# Side-chain changes in a minibinder against a TlpA family disulfide reductase

The target was a TlpA family protein disulfide reductase from Casimicrobium huifangae, or possibly one domain of it. The site lay across helices and neighbouring loops, where nonpolar side chains were interspersed with charged ones.

Target sequence: MNRRHALTTLAALALPAVAPRPVLAKPTPRPWPQGRATPAFELDALSGSPVSLASLRGRPLLLNFWASWCEPCRAEMPSLELLESRHSSAGLKVLAINFRETDGTVKRFVEQTGLSLTVLRDRDGGVARDYGVKIYPTTIAVDRAGRARFTVTGEIDWLGADATRWLRPLLESRAK

Starting binder, 67 residues: QKRLLTRKEKRKPLRKARKEWAEVFKYIEKYYRKGRLSDEEFRKMRFKKLKAKYKSFKKLEKRLERQ

The two are predicted to dock like this:
């Protein structure tokens, strides 16, 4: 198949192959500001009783802010599910906090993906606002004493070496 | 009262659900190829998702039959 259109198309494809790639900025943890209070919350769960930050004292937490239309949110969910399972003996809890979607949308998403994380409903986006969440996904690590420790903006591999290093102090600490 | 859906209209939600589940398995396979899952972890996670997929499709098919 040697046509003028094929030759033109091949030449165009060759140009992108030699173009320099942009340097991708890796998501990195941002420390929670010293002296800034950790916002309280109490949110309806998709199933079960409402969940408050205070009720989870003693457990290391990841607050994962997501929406169903957010592909990078969906892409990292398997790594968060496995991370929670691997650290269940340390009490790790991952809370998938849904940004402003209806009950029907969230229930359908869980049904059609098999998401196993605890899903909480940030119906008006107030908890996301209180935590300064503007980009999805955003994950905030909270220690056993209920103190926010750092923020990760964007999709990451929660099973990779970087996340393991960031989480080690959280998982090995004791509530003091 | 809704009119009965044609066979073609019933297939559209099923195709959408299949694409959504394919995405889930694609992400799990991605982490496995990266060496992030042991063989046992991959098998267990895949099995849990297959069970959930089966239940999800049973529910969806029942809803479409009622319409």
């Amino acid at each position: 198949m040697n046509r003028r259109h094929a030759l033109t198309t091949l030449a165009a494809l060759a140009l992108p192959a030699v173009a320099p790639r942009p340097v991708l900025a890796k998501p990195t943890p941002r420390p929670w500001p010293q002296g800034r209070a950790t916002p309280a919350f109490e949110l309806d769960a998709l199933s079960g009783s409402p969940v408050s930050l205070a009720s989870l004292r003693g457990r290391p937490l990841l607050l994962n802010f997501w929406a169903s239309w957010c592909e990078p949110c969906r892409a990292e969910m398997p790594s968060l599910e496995l991370l929670e399972s691997r650290h269940s003996s340390a009490g790790l809890k991952v809370l998938a906090i849904n940004f402003r979607e209806t009950d029907g949308t969230v229930k359908r998403f869980v049904e059609q993906t098999g998401l196993s994380l605890t899903v909480l409903r940030d119906r008006d986006g107030g908890v996301a606002r209180d935590y300064g969440v503007k980009i999805y996904p955003t994950t905030i690590a909270v220690d056993r004493a209920g103190r926010a420790r750092f923020t990760v903006t964007g999709e990451i591999d929660w099973l990779g070496a970087d996340a393991t290093r960031w989480l080690r102090p959280l998982l090995e600490s004791r509530a003091k | 009262q809704k009119r009965l859906l044609t066979r073609k209209e019933k297939r559209k939600p099923l195709r959408k659900a299949r694409k959504e589940w394919a995405e889930v398995f694609k992400y799990i396979e991605k982490y496995y190829r990266k060496g992030r899952l042991s063989d046992e972890e991959f098998r267990k996670m895949r099995f849990k998702k297959l069970k959930a997929k089966y239940k999800s499709f049973k529910k969806l098919e029942k809803r479409l039959e009622r319409q």

All structures were computed, and each outcome reflects how a structure prediction model rated the variant's interface, with nothing measured.

The binder met the site with two helices and their connecting loop. Its first helix ran from target Q112 and T113 past A75 and P78, its loop lay against D157, L159 and G160, and its second helix contacted E81, L82, R86 and E111. Each candidate was made from, and compared with, the best design so far.

## R36K

R36K, in the binder's loop, was predicted to be strongly deleterious. The arginine had formed a salt bridge with target D157, rested against L159 and G160, and hydrogen-bonded to R86 through its backbone. Although lysine preserves the charge, the model could not place this candidate reliably, leaving no contacts to explain the loss.

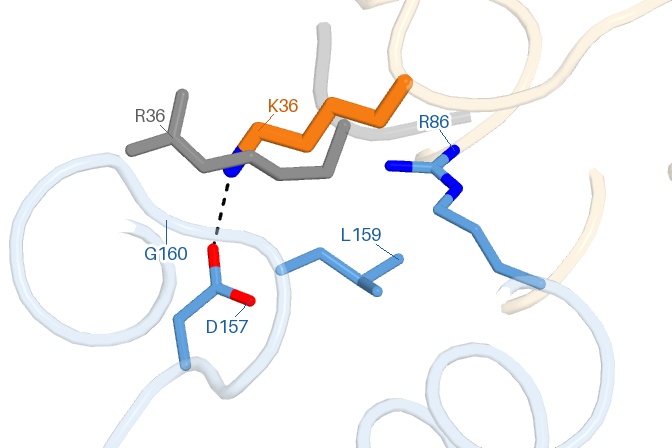
R36K beside target R86, D157, L159 and G160, with the old side chain gray, the new one orange and target residues blue. Each close-up shows one of several predicted models, with close polar atoms joined by dashes; a bond that most other predictions lack is treated as absent in the text.

## K59L

K59L, on the second helix, made the binder more likely to bind, by the model. The lysine had only grazed target E111, whereas leucine settled against it, perhaps using the nonpolar stem of the glutamate. Elsewhere, binder K34 gained a salt bridge with target D157, and binder S56 lost hydrogen bonds to E111 and Q112. The change was carried forward.

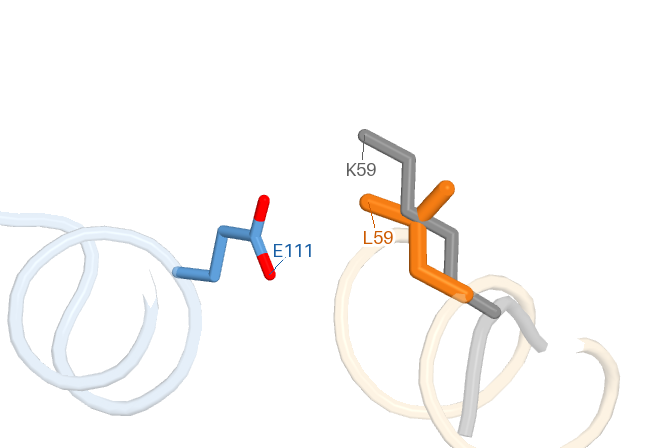
K59L beside target E111.

## Y31L

On the first helix, Y31L was predicted to be highly deleterious. Tyrosine had hydrogen-bonded to the backbone of target A75 while lying against P78, S79 and D157. Leucine, shorter and without a hydroxyl, made only glancing contact with L82 and L159. The position probably needed the ring's reach, its hydrogen bond, or both.

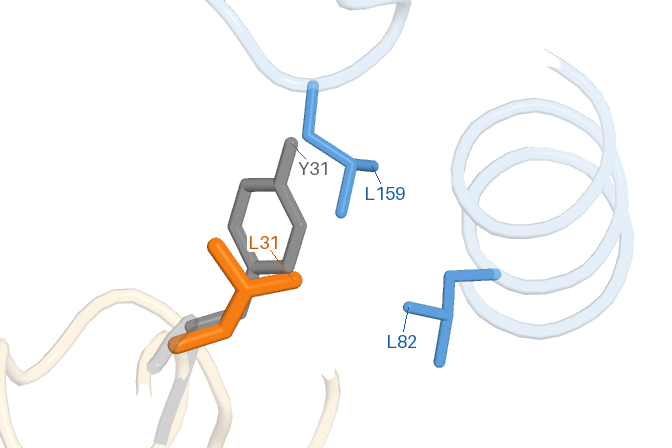
Y31L with target L82 and L159, the old binder superimposed on the new pose.

## E41D

The model found the candidate with E41D, on the second helix, much less likely to bind. Glutamate had leaned on target L82 and formed a salt bridge with R86. Aspartate, one methylene shorter, merely brushed S85 and R86, suggesting that the charge was of little use without the length to deliver it.

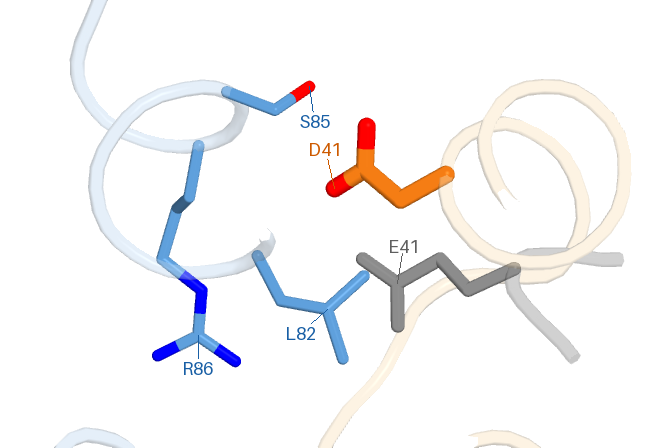
E41D beside target L82, S85 and R86.

## K30R

K30R, on the first helix, was predicted to be beneficial. Lysine had scarcely reached target E155, but arginine formed a salt bridge with it, plausibly because its guanidinium group extends farther and offers more hydrogen-bond donors. Neighbouring binder Y31 also gained a hydrogen bond to target S79. This candidate, carrying K59L and K30R, became the best design so far.

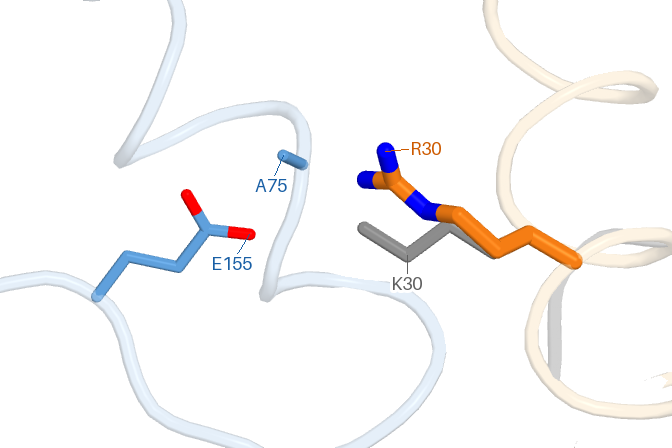
K30R with target A75 and E155.

## Y27R

With Y27R, on the first helix, the binder was less likely to bind, by the model. Tyrosine had hydrogen-bonded to target E71 and lain against R74 and A75. Arginine formed a salt bridge with E71 and touched A75 and P78, but gave up R74, while binder E23 lost its own salt bridge to that residue. A ring may have suited the neighbourhood of R74 better than another positive charge did.

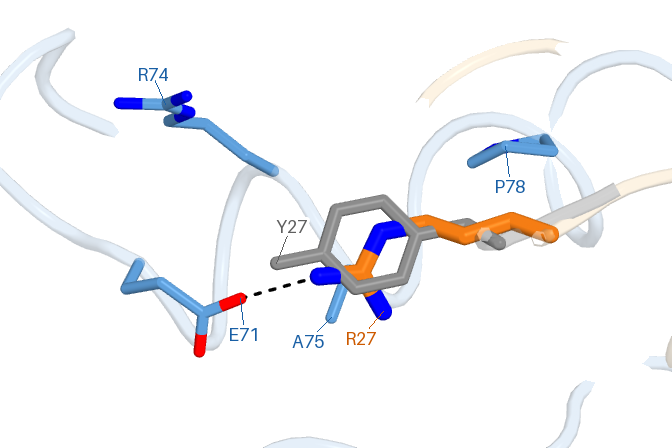
Y27R among target E71, R74, A75 and P78.

## V24I

V24I, also on the first helix, was predicted to be markedly deleterious. Both side chains rested on target T113, so the local contact did not explain the result. Nearby, however, binder Y27 lost its contacts with target E71 and R74, and binder E23 its salt bridge with R74. The extra carbon may have nudged the helix out of position.

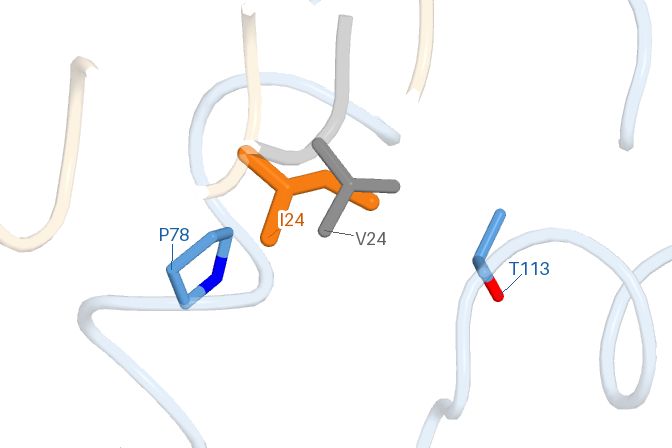
V24I beside target P78 and T113.

## E41Q

E41Q left the binder far less likely to bind, according to the model. Glutamine has glutamate's length without its charge, and it exchanged the L82 contact and R86 salt bridge for faint contact with target S85 and R86. The binder shifted, and its W21 lost hold of target Q112. Length alone appeared insufficient.

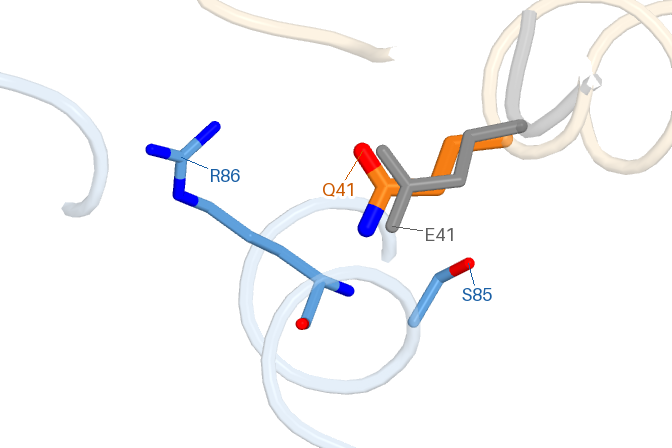
E41Q with target S85 and R86, the old binder superimposed on the new pose.

## E41D with K30R present

Tried in the design that now included K30R, E41D was again predicted to be strongly deleterious. Aspartate once more only skimmed target S85 and R86, losing the salt bridge and the L82 contact. The added bridge to target E155 evidently did not compensate.

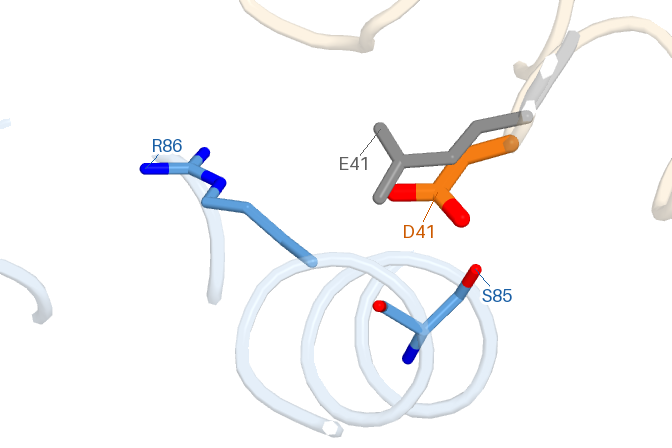
E41D with target S85 and R86, the old binder overlaid on the new pose.

## K49Q

For K49Q, on the second helix, the prediction was severely deleterious. Lysine had formed a salt bridge with target E81 and hydrogen bonds to the backbone of T113 and G114. Glutamine kept only the T113 bond. Binder K48 took over the E81 and G114 interactions without rescuing the candidate, suggesting that it mattered which position supplied the charge.

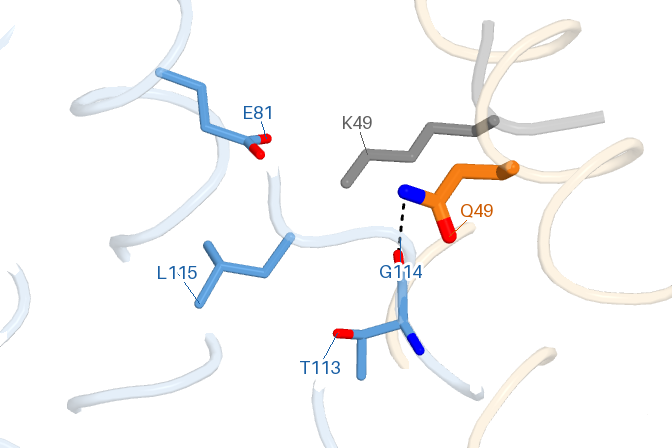
K49Q among target E81, T113, G114 and L115.

## E41K

By the model, E41K made the candidate much less likely to bind. Where glutamate had engaged target L82 and R86, lysine found no stable partner, and the binder adopted a different pose. Repulsion from R86 was a plausible contributor.

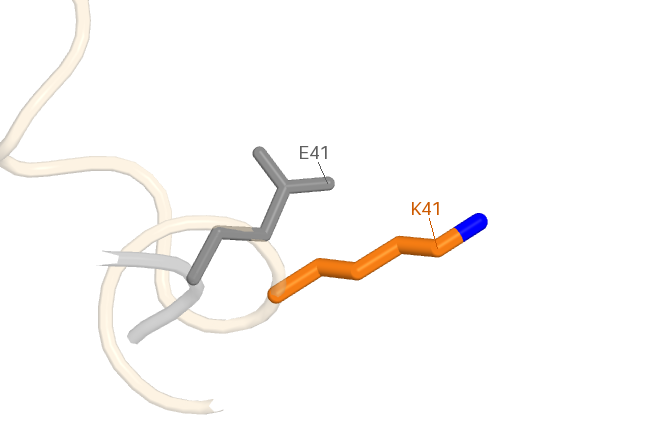
E41K, the old binder superimposed on the new pose, with no target residue near enough to draw.

## E41W

E41W was predicted to be heavily deleterious. No dependable arrangement of the complex emerged, so the tryptophan's contacts could not be read. Its bulky, uncharged ring could not have reproduced the salt bridge to target R86.

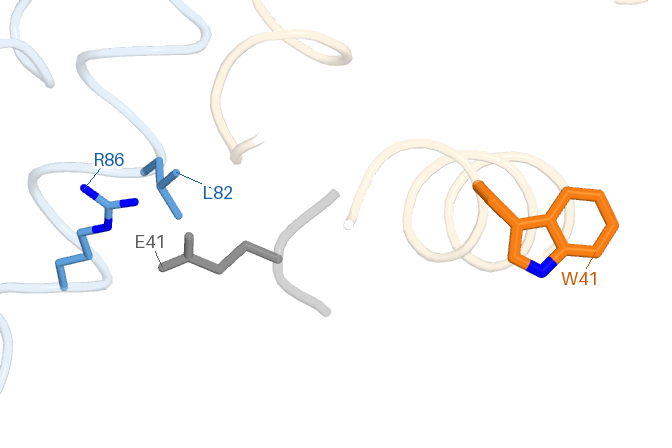
E41W with target L82 and R86, the variant superimposed on the earlier design's pose.

## E41Y

The E41Y candidate was far less likely to bind in the model's estimate. Tyrosine retained contact with target L82, added S85 and hydrogen-bonded to the backbone of E81, but the pose moved. Like every other replacement here, it lacked the R86 salt bridge, which pointed to that bridge as an anchor.

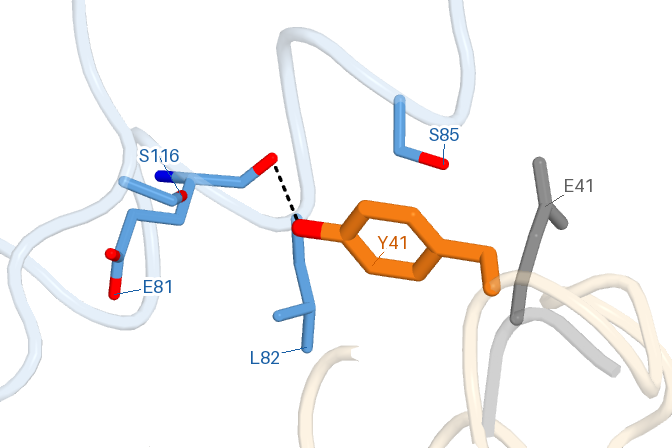
E41Y with target E81, L82, S85 and S116, the old binder superimposed on the new pose.

## R36S

R36S, in the loop, was predicted to be neutral, and the best design so far was retained. Serine kept the backbone hydrogen bond to target R86 and the contact with L159, and replaced the D157 salt bridge with a hydrogen bond. A positive charge therefore seemed dispensable here, and the earlier result with lysine, obtained in the starting design, remained unexplained.

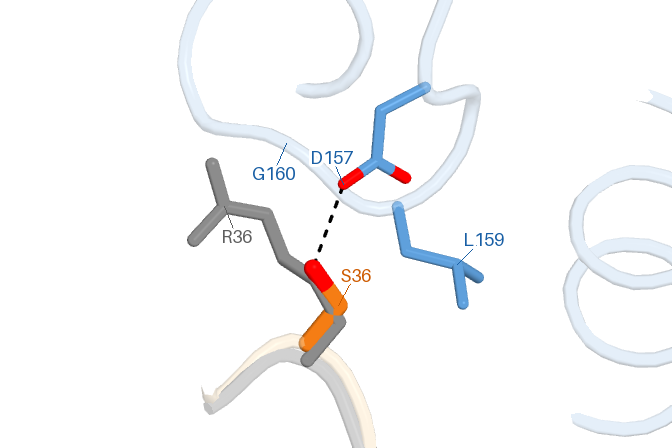
R36S beside target D157, L159 and G160.

## W21H

W21H, on the first helix, was predicted to be deleterious. Histidine preserved tryptophan's contact with target Q112 and the hydrogen bond to its backbone, but no longer reached T113. The smaller ring probably covered too little surface.

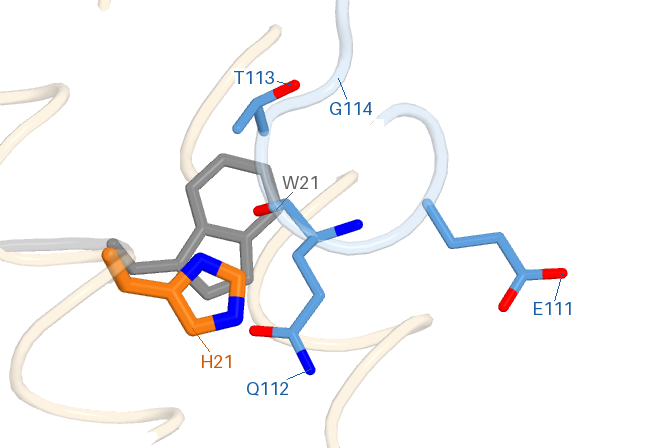
W21H beside target E111, Q112, T113 and G114.

## L37K

The loop change L37K left the binder much less likely to bind, by the model. Leucine had made a nonpolar contact with target L82, and with lysine the binder's placement became uncertain. A charge beside that leucine, and near target R86, may have been poorly accommodated.

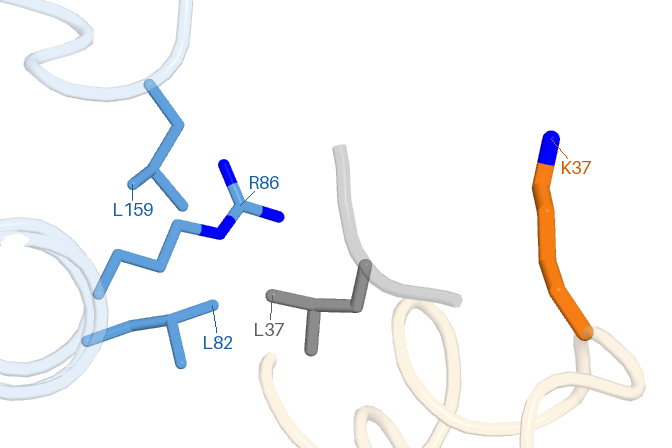
L37K with target L82, R86 and L159, the variant superimposed on the earlier design's pose.

## W21A

The prediction for W21A was deleterious. Alanine lost the hydrogen bond and the T113 contact, and hardly met target Q112. Binder A17 came against Q112 instead, while binder V24 lost T113. As with histidine, the result suggested that this position benefited from a large ring.

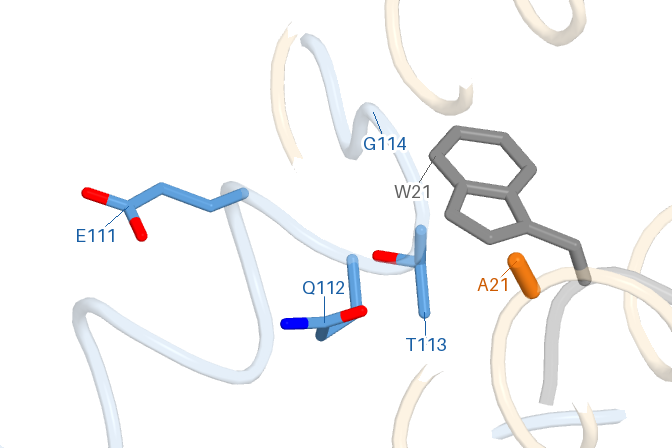
W21A beside target E111, Q112, T113 and G114.

## The final design

The best design overall carried K59L and K30R. By the model, it was far more likely to bind than the starting design, and its interface was predicted with confidence. The L59 contact with target E111 was not among its main predicted contacts, however, and binder S56 again showed both hydrogen bonds, so the explanation for K59L remained tentative.

Final sequence: QKRLLTRKEKRKPLRKARKEWAEVFKYIERYYRKGRLSDEEFRKMRFKKLKAKYKSFKLLEKRLERQ

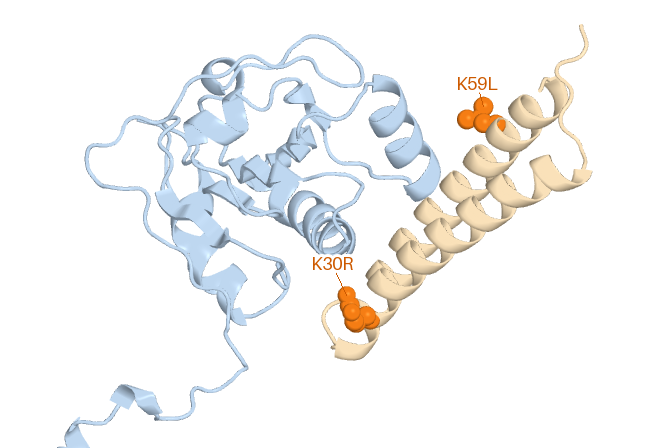
The final complex, with the target pale blue, the binder pale orange and side chains differing from the start as orange spheres.

## What the target wanted from a binder

The predictions favored a nonpolar centre around target P78 and L82, covered by binder I28, Y31, L37 and M45, although I28 and M45 were never varied. Around it they favored charges of suitable length: glutamate at binder position 41 for target R86, lysine at 49 for E81 and the adjacent backbone, and arginine at 30 for E155.

They also favored large, hydrogen-bonding rings at binder positions 21, 27 and 31, valine at 24 and leucine at 59. Position 36 accepted arginine or serine, both of which engaged target D157.

The predictions weighed against replacing E41 or those rings, neutralizing K49, enlarging V24 and placing lysine at 36 or 37. Chemical similarity offered little protection, since R36K, V24I and E41D were all predicted to be strongly deleterious. Both predicted gains came from replacing lysines that had made only marginal contact with the target.